# Substitutions in a nanobody against a Lamiales S-protein homolog

The nanobody covers a surface built mostly of β-strands on its target, an S-protein homolog from Lamiales. Target Phe36, Val38, Ile111 and Met113 offer hydrophobic side chains, with polar Lys65, Ser67 and Gln115 nearby, while the strand from Glu128 to Leu132 offers backbone hydrogen bonds. All structures and binding effects here come from computation rather than measurement.

Target sequence: MKSHPIIETSLLLILLNGFITTPFVYSLTLFDCKIFLVNTSTKQTLSAHCQSTGEDVGKFTIAPKGSASFLSHVLVKRKTVASCSMTLGNLHGDFNVFDWDRDKGRCADNICMWQISEDGLSLLINNEQYVLQFRWP

Starting nanobody: EVQLVESGGGLVKPGGSLRLSCAASGFSSIIPEPFWFRQAPGKEREFVSAIFQGDSALYADSVKGRFTISRDNAKNSLYLQMNSLRAEDTAVYYCVTTNGRYPNGKLYWGQGTLVTVSS

Predicted structure:
Amino acid sequence: MKSHPIIETSLLLILLNGFITTPFVYSLTLFDCKIFLVNTSTKQTLSAHCQSTGEDVGKFTIAPKGSASFLSHVLVKRKTVASCSMTLGNLHGDFNVFDWDRDKGRCADNICMWQISEDGLSLLINNEQYVLQFRWP
Amino acid sequence: EVQLVESGGGLVKPGGSLRLSCAASGFSSIIPEPFWFRQAPGKEREFVSAIFQGDSALYADSVKGRFTISRDNAKNSLYLQMNSLRAEDTAVYYCVTTNGRYPNGKLYWGQGTLVTVSS
Repeated sequence: MKSHPIIETSLLLILLNGFITTPFVYSLTLFDCKIFLVNTSTKQTLSAHCQSTGEDVGKFTIAPKGSASFLSHVLVKRKTVASCSMTLGNLHGDFNVFDWDRDKGRCADNICMWQISEDGLSLLINNEQYVLQFRWP
Repeated sequence: EVQLVESGGGLVKPGGSLRLSCAASGFSSIIPEPFWFRQAPGKEREFVSAIFQGDSALYADSVKGRFTISRDNAKNSLYLQMNSLRAEDTAVYYCVTTNGRYPNGKLYWGQGTLVTVSS
């Protein structure tokens, strides 16, 4: 995983002065992990509403065989988890699509690439193989 | 058996361009998730780009804005247009795909084509 030097005087000054003007007032980013959501269903639209370490990163409507992505910032002082509430046709679930402790040794290139279908959610492991991680409830 | 054959690699000066091609065979239809990967000397393989149905494309940050992935379904072919090439783009470039099997799908790799960016 690549690290970014993220300690900036302006961010530290904002924290010290107690005014919160950014969504990252408590955190320093070590690096970014890009989370790719690939809808591999041929028929069903994937809806996803995602959060990264408490920050809403958006709602995604992903057509059959389409994709979307977002960044998850890996933070110095906080356990980094990104989660999505997902709907694929009649299937619903909440999934951790990034968890630093789980994924730091298996998502290559700071990229976690998910294939999402009626069978579940599969992660590309070390740029070698997609492996099912979650089934729909 | 799936076969992927890359072509179009070669020697190019910094700032130059190359277009890579990948011919795919052994599929009953076009592969659903074709990729480009690359491997620089002494480094691990890294993701470069992917293209999905509907022209949705993904790029590594290091190549975004310089490289363009495309496909021709009639020719069962994948392309990578590489512009503004830099020395750090020197690598063997691989055409890669899945066979469309879910939920567990193995990546199939071509033999690679060498791109050298040097003065």

Numbering runs sequentially along each chain and follows no antibody scheme. Each mutant is built on and compared with the reference, the best design so far, which is initially the starting nanobody.

## CDR2 and the base of CDR3

F52E replaces a CDR2 phenylalanine that rests against target Val38 and Ser67. In silico, the substitution should sharply lower affinity, and the reference stays. The mutant has no reliable bound pose from which to read contacts. A likely reason is that glutamate removes an aromatic surface and puts a charge beside a hydrophobic valine.

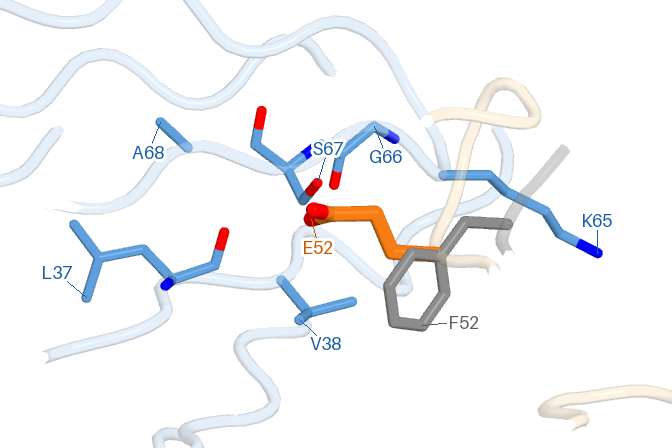
F52E overlaid on the reference pose near target Val38, Lys65 and Ser67, with the old side chain gray, the new one orange and target residues blue. Here and below, any dashes link polar atoms that lie close in one sampled model; only those that persist from model to model count as bonds in the text.

Q53H+T98R changes Gln53 in CDR2, which touches target Lys65, and Thr98 in CDR3, which touches target Tyr130. The pair seems strongly unfavorable to predicted binding and is dropped. No dependable complex emerges. Arginine may be too long for the space beside target Tyr130, but its effect cannot be separated from the histidine's.

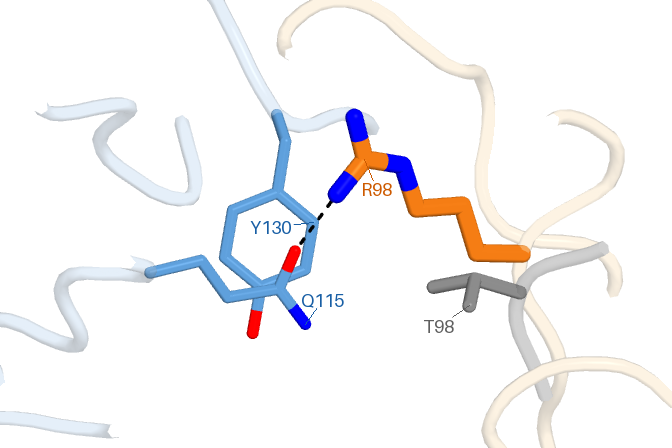
T98R beside target Gln115 and Tyr130.

## The middle of CDR3

G105S adds a side chain to binder Gly105, whose backbone hydrogen-bonds to that of target Tyr130. As modeled, it appears to enhance binding greatly, and this mutant becomes the reference. Ser105 keeps the backbone bond, lies against target Tyr130 and hydrogen-bonds to target Gln115. A small hydroxyl side chain probably suits this polar spot, adding contact without disturbing the backbone pairing. That apparently outweighs some lost packing at binder Glu33 and Thr98, and the approach of binder Glu46 to the similarly charged target Asp109.

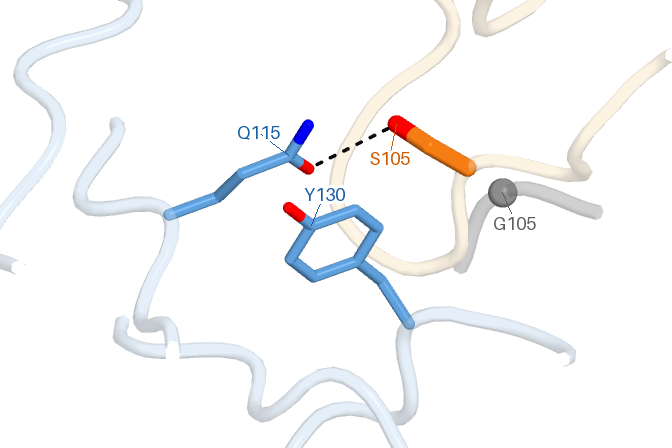
G105S beside target Gln115 and Tyr130.

R101L replaces binder Arg101, which has no persistent contact with the target. The model expects binding to fall steeply, so arginine stays. The mutant cannot be placed with confidence, and direct contacts do not explain why.

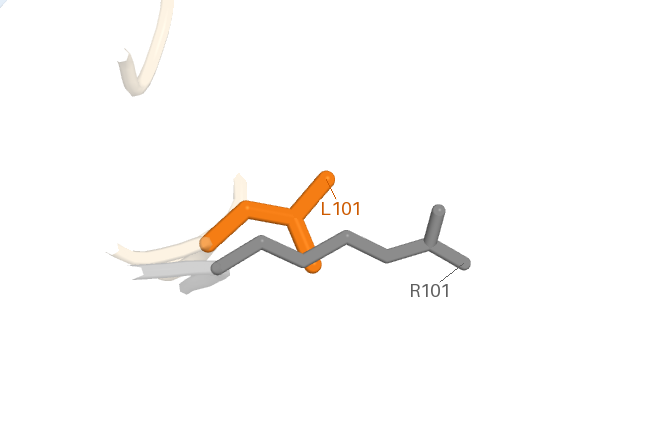
R101L, with no target residue near enough to be drawn.

## Across the CDR loops

I31D+P34M+L58F+K106R alters all three loops. Binder Ile31 and Pro34 make no lasting target contact, Leu58 leans on target Phe36, and Lys106 grazes target Gln129. By the model's reckoning, this mutant is a stronger binder than the reference, and all four substitutions carry forward.

Asp31 and Met34 still lack steady contacts, Phe58 meets target Phe36, and Arg106 settles against target Gln129. Binder Glu33 gains packing with target Val38 and Gln115 and a hydrogen bond to Tyr130, while binder Phe47 and Gln53 lose some contacts. An aromatic pairing at position 58 is a plausible contributor, but no single substitution can take the credit.

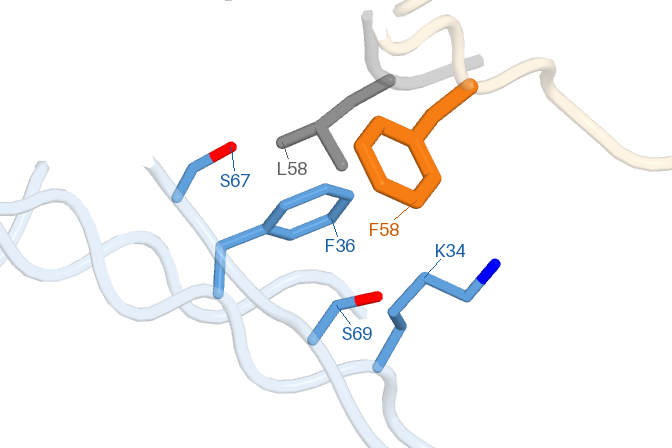
L58F among target Lys34, Phe36, Ser67 and Ser69.

P32E+S105G replaces binder Pro32, which touches target Lys65, and removes the serine side chain that reaches target Gln115 and Tyr130. In silico, the pair should lower affinity by a wide margin, and it is not kept. No trustworthy pose is found. The result agrees with the earlier preference for Ser105, although losing proline's rigidity in CDR1 may also matter.

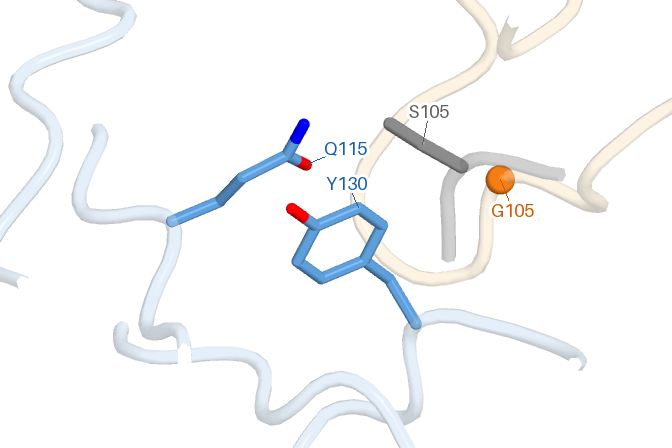
S105G beside target Gln115 and Tyr130.

T98N+Y102G changes two CDR3 residues. Thr98 now only brushes target Gln115 and Tyr130, whereas Tyr102 lies across target Thr40, Gln115 and Ser117 and hydrogen-bonds to Lys65. Placed in the reference, the pair seems highly unfavorable to computed binding and is set aside. Asn98 contacts target Tyr130, but Gly102 scarcely reaches the target, and binder Glu33 loses target Val38. Removing the ring and loosening the loop may be the cost, though Asn98 could share the blame.

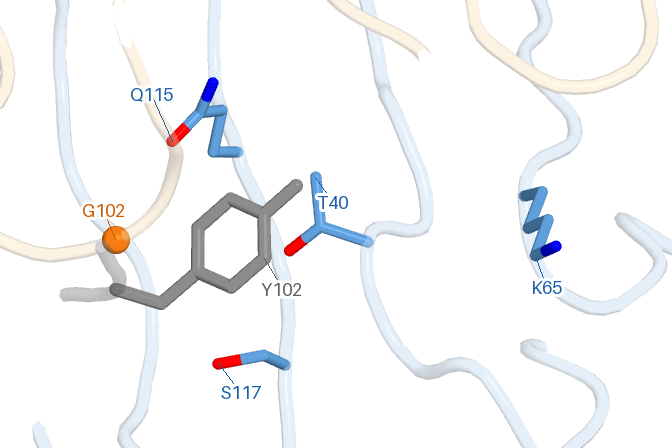
Y102G near target Thr40, Lys65, Gln115 and Ser117.

F58E exchanges the CDR2 ring that sits against target Phe36 for an acid. The modeled change appears to impair binding severely, so Phe58 remains. Glu58 still touches target Phe36 and forms a salt bridge with target Lys34. However, binder Lys64 now lies near that same lysine, and binder Glu33 and Tyr102 lose contacts. Since leucine and phenylalanine both serve here, hydrophobic cover for target Phe36 is probably worth more than the ion pair.

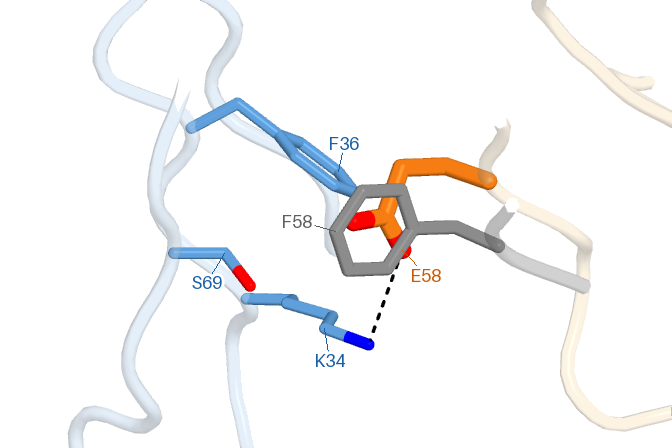
F58E beside target Lys34, Phe36 and Ser69.

R101L is now made in the current reference, where binder Arg101 still has no steady partner on the target. The model expects binding to fall, and the reference is unchanged. Leu101 finds no partner either. Binder Phe47 gains contact with target Met113, but binder Glu33 leaves target Val38, and binder Tyr102 loses its bond to target Lys65. The effect may be indirect, through the shape or solvation of CDR3.

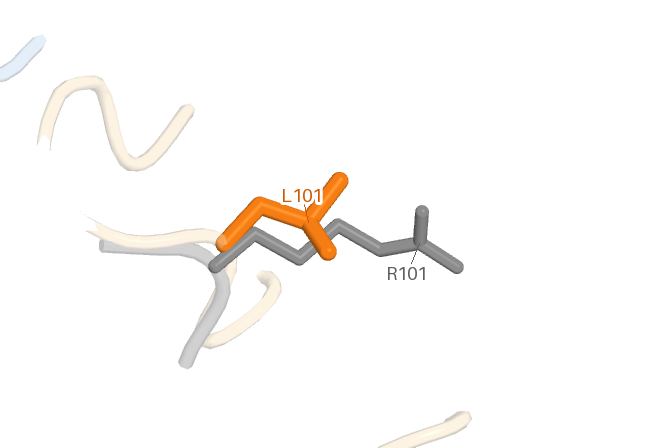
R101L, with no target residue within drawing range.

F35M+T98Y replaces binder Phe35, in light contact with target Met113 and Tyr130, and binder Thr98, in light contact with target Gln115 and Tyr130. By the model's reckoning, this mutant is a far weaker binder than the reference, and it is discarded. Its position on the target is uncertain. Both tyrosine and the earlier arginine could crowd position 98, but neither is tested alone.

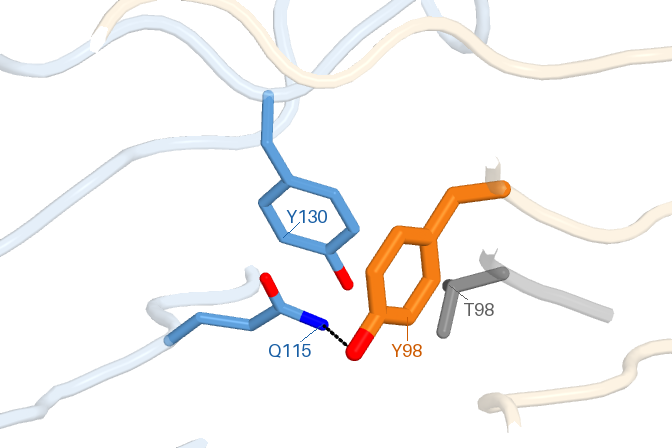
T98Y beside target Gln115 and Tyr130.

## Around target Gln115 and the Glu128–Leu132 strand

Y102N shortens the binder side chain that spans target Thr40, Gln115 and Ser117 and bonds to Lys65. In silico, it should lower affinity substantially, and the reference stands. Asn102 only skims target Gln115, and binder Glu33 loses both its contact with target Val38 and its hydrogen bond to target Tyr130. New interactions, including a salt bridge from binder Asp61 to target Lys34, apparently cannot make up for the missing ring in this background.

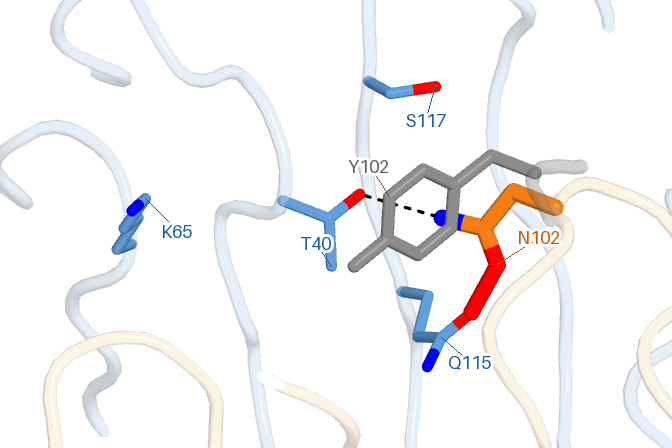
Y102N near target Thr40, Lys65, Gln115 and Ser117.

N104M replaces the CDR3 asparagine that hydrogen-bonds to the backbone of target Leu132. It seems strongly unfavorable to predicted binding and is not retained. The complex has no well-defined pose. Methionine lacks asparagine's amide, so the loop probably loses an anchor on the strand.

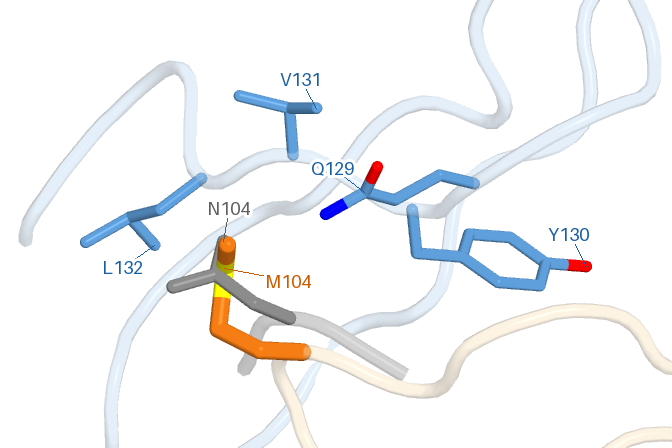
N104M along target Gln129, Tyr130, Val131 and Leu132.

T98N+N104M+R106L+L107E changes much of CDR3. Thr98 lightly touches target Gln115 and Tyr130, Asn104 bonds to target Leu132, Arg106 rests on target Gln129, and Leu107 on target Leu124 and Tyr130. Modeled together, the substitutions appear to impair binding heavily, and none is kept. No credible arrangement is obtained. N104M is damaging alone and could suffice to explain this, leaving the other effects unresolved.

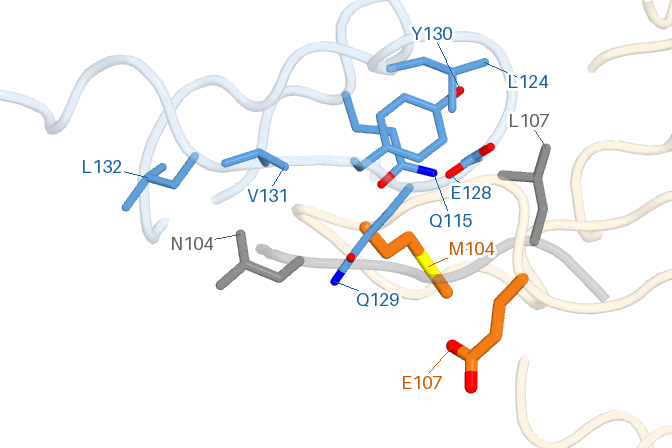
N104M and L107E overlaid on the reference pose near target Leu124, Glu128, Tyr130 and Leu132.

E33V+Y102N changes two binder residues that share target Gln115. Glu33 touches target Val38 and Gln115 and hydrogen-bonds to Gln115 and Tyr130, while Tyr102 also reaches target Thr40, Lys65 and Ser117. The model expects binding to rise, and this mutant becomes the reference. Val33 sits against target Val38, and Asn102 again just grazes target Gln115. Binder Ser105 loses its bond to target Gln115 and its packing with Tyr130, while binder Glu46 is no longer close to target Asp109.

Y102N alone fares much worse on the same reference, so E33V makes the difference when Asn102 is present. Perhaps glutamate needs the tyrosine to hold it in a useful position, whereas valine fits beside target Val38 with no charge to satisfy. E33V with Tyr102 is untested.

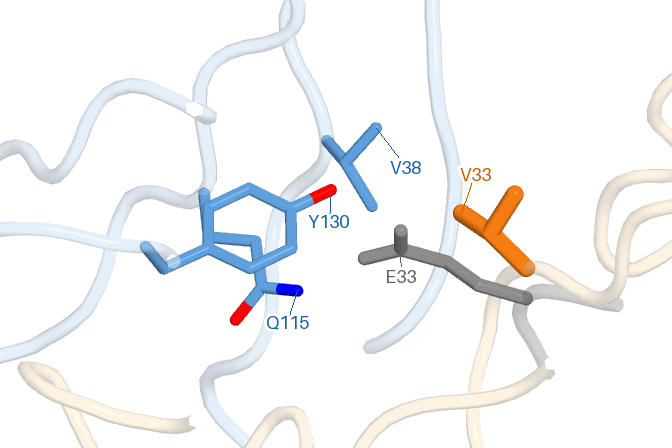
E33V among target Val38, Gln115 and Tyr130.

L107D replaces the CDR3 leucine that nestles against target Leu124, Asn127 and Glu128 and pairs its backbone with that of Glu128. By the model's reckoning, the mutant binds far more weakly than the reference, and leucine stays. No reliable pose results. Aspartate probably both uncovers target Leu124 and repels target Glu128.

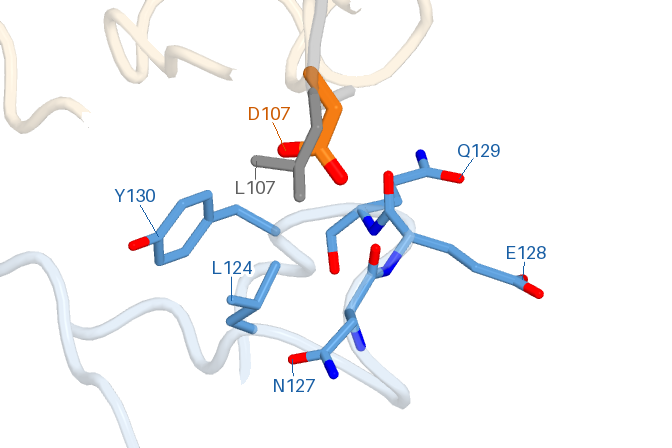
L107D overlaid on the reference pose near target Leu124, Asn127 and Glu128.

## The whole interface

The best design is I31D+E33V+P34M+L58F+Y102N+G105S+K106R. It is predicted to bind far better than the starting nanobody, with a confidently modeled interface.

Final nanobody: EVQLVESGGGLVKPGGSLRLSCAASGFSSIDPVMFWFRQAPGKEREFVSAIFQGDSAFYADSVKGRFTISRDNAKNSLYLQMNSLRAEDTAVYYCVTTNGRNPNSRLYWGQGTLVTVSS

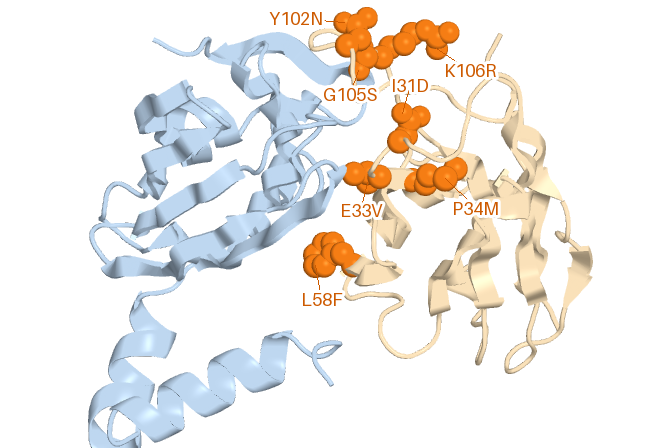
The final complex, with the target pale blue, the binder pale orange and side chains that differ from the start as orange spheres.

The predictions favor hydrophobic cover for target Phe36, Val38, Ile111 and Met113. The binder supplies it with aromatic Phe52 and Phe58, supported by Phe35 and framework Phe47, and with Val33 when position 102 is asparagine.

They also favor a CDR3 that follows the target's Glu128–Leu132 strand. Binder Pro103, Ser105 and Leu107 pair with its backbone. The preferred side chains are an amide at 104, serine over glycine at 105, and hydrophobic leucine at 107.

The predictions argue against acids at binder positions 52, 58 and 107, even where a salt bridge is available, and against methionine at 104 or leucine at 101. Bulky residues at 98 are suspect, though seen only in combinations. Positions 33 and 102 are best chosen together, since shrinking Tyr102 is disfavored while Glu33 remains.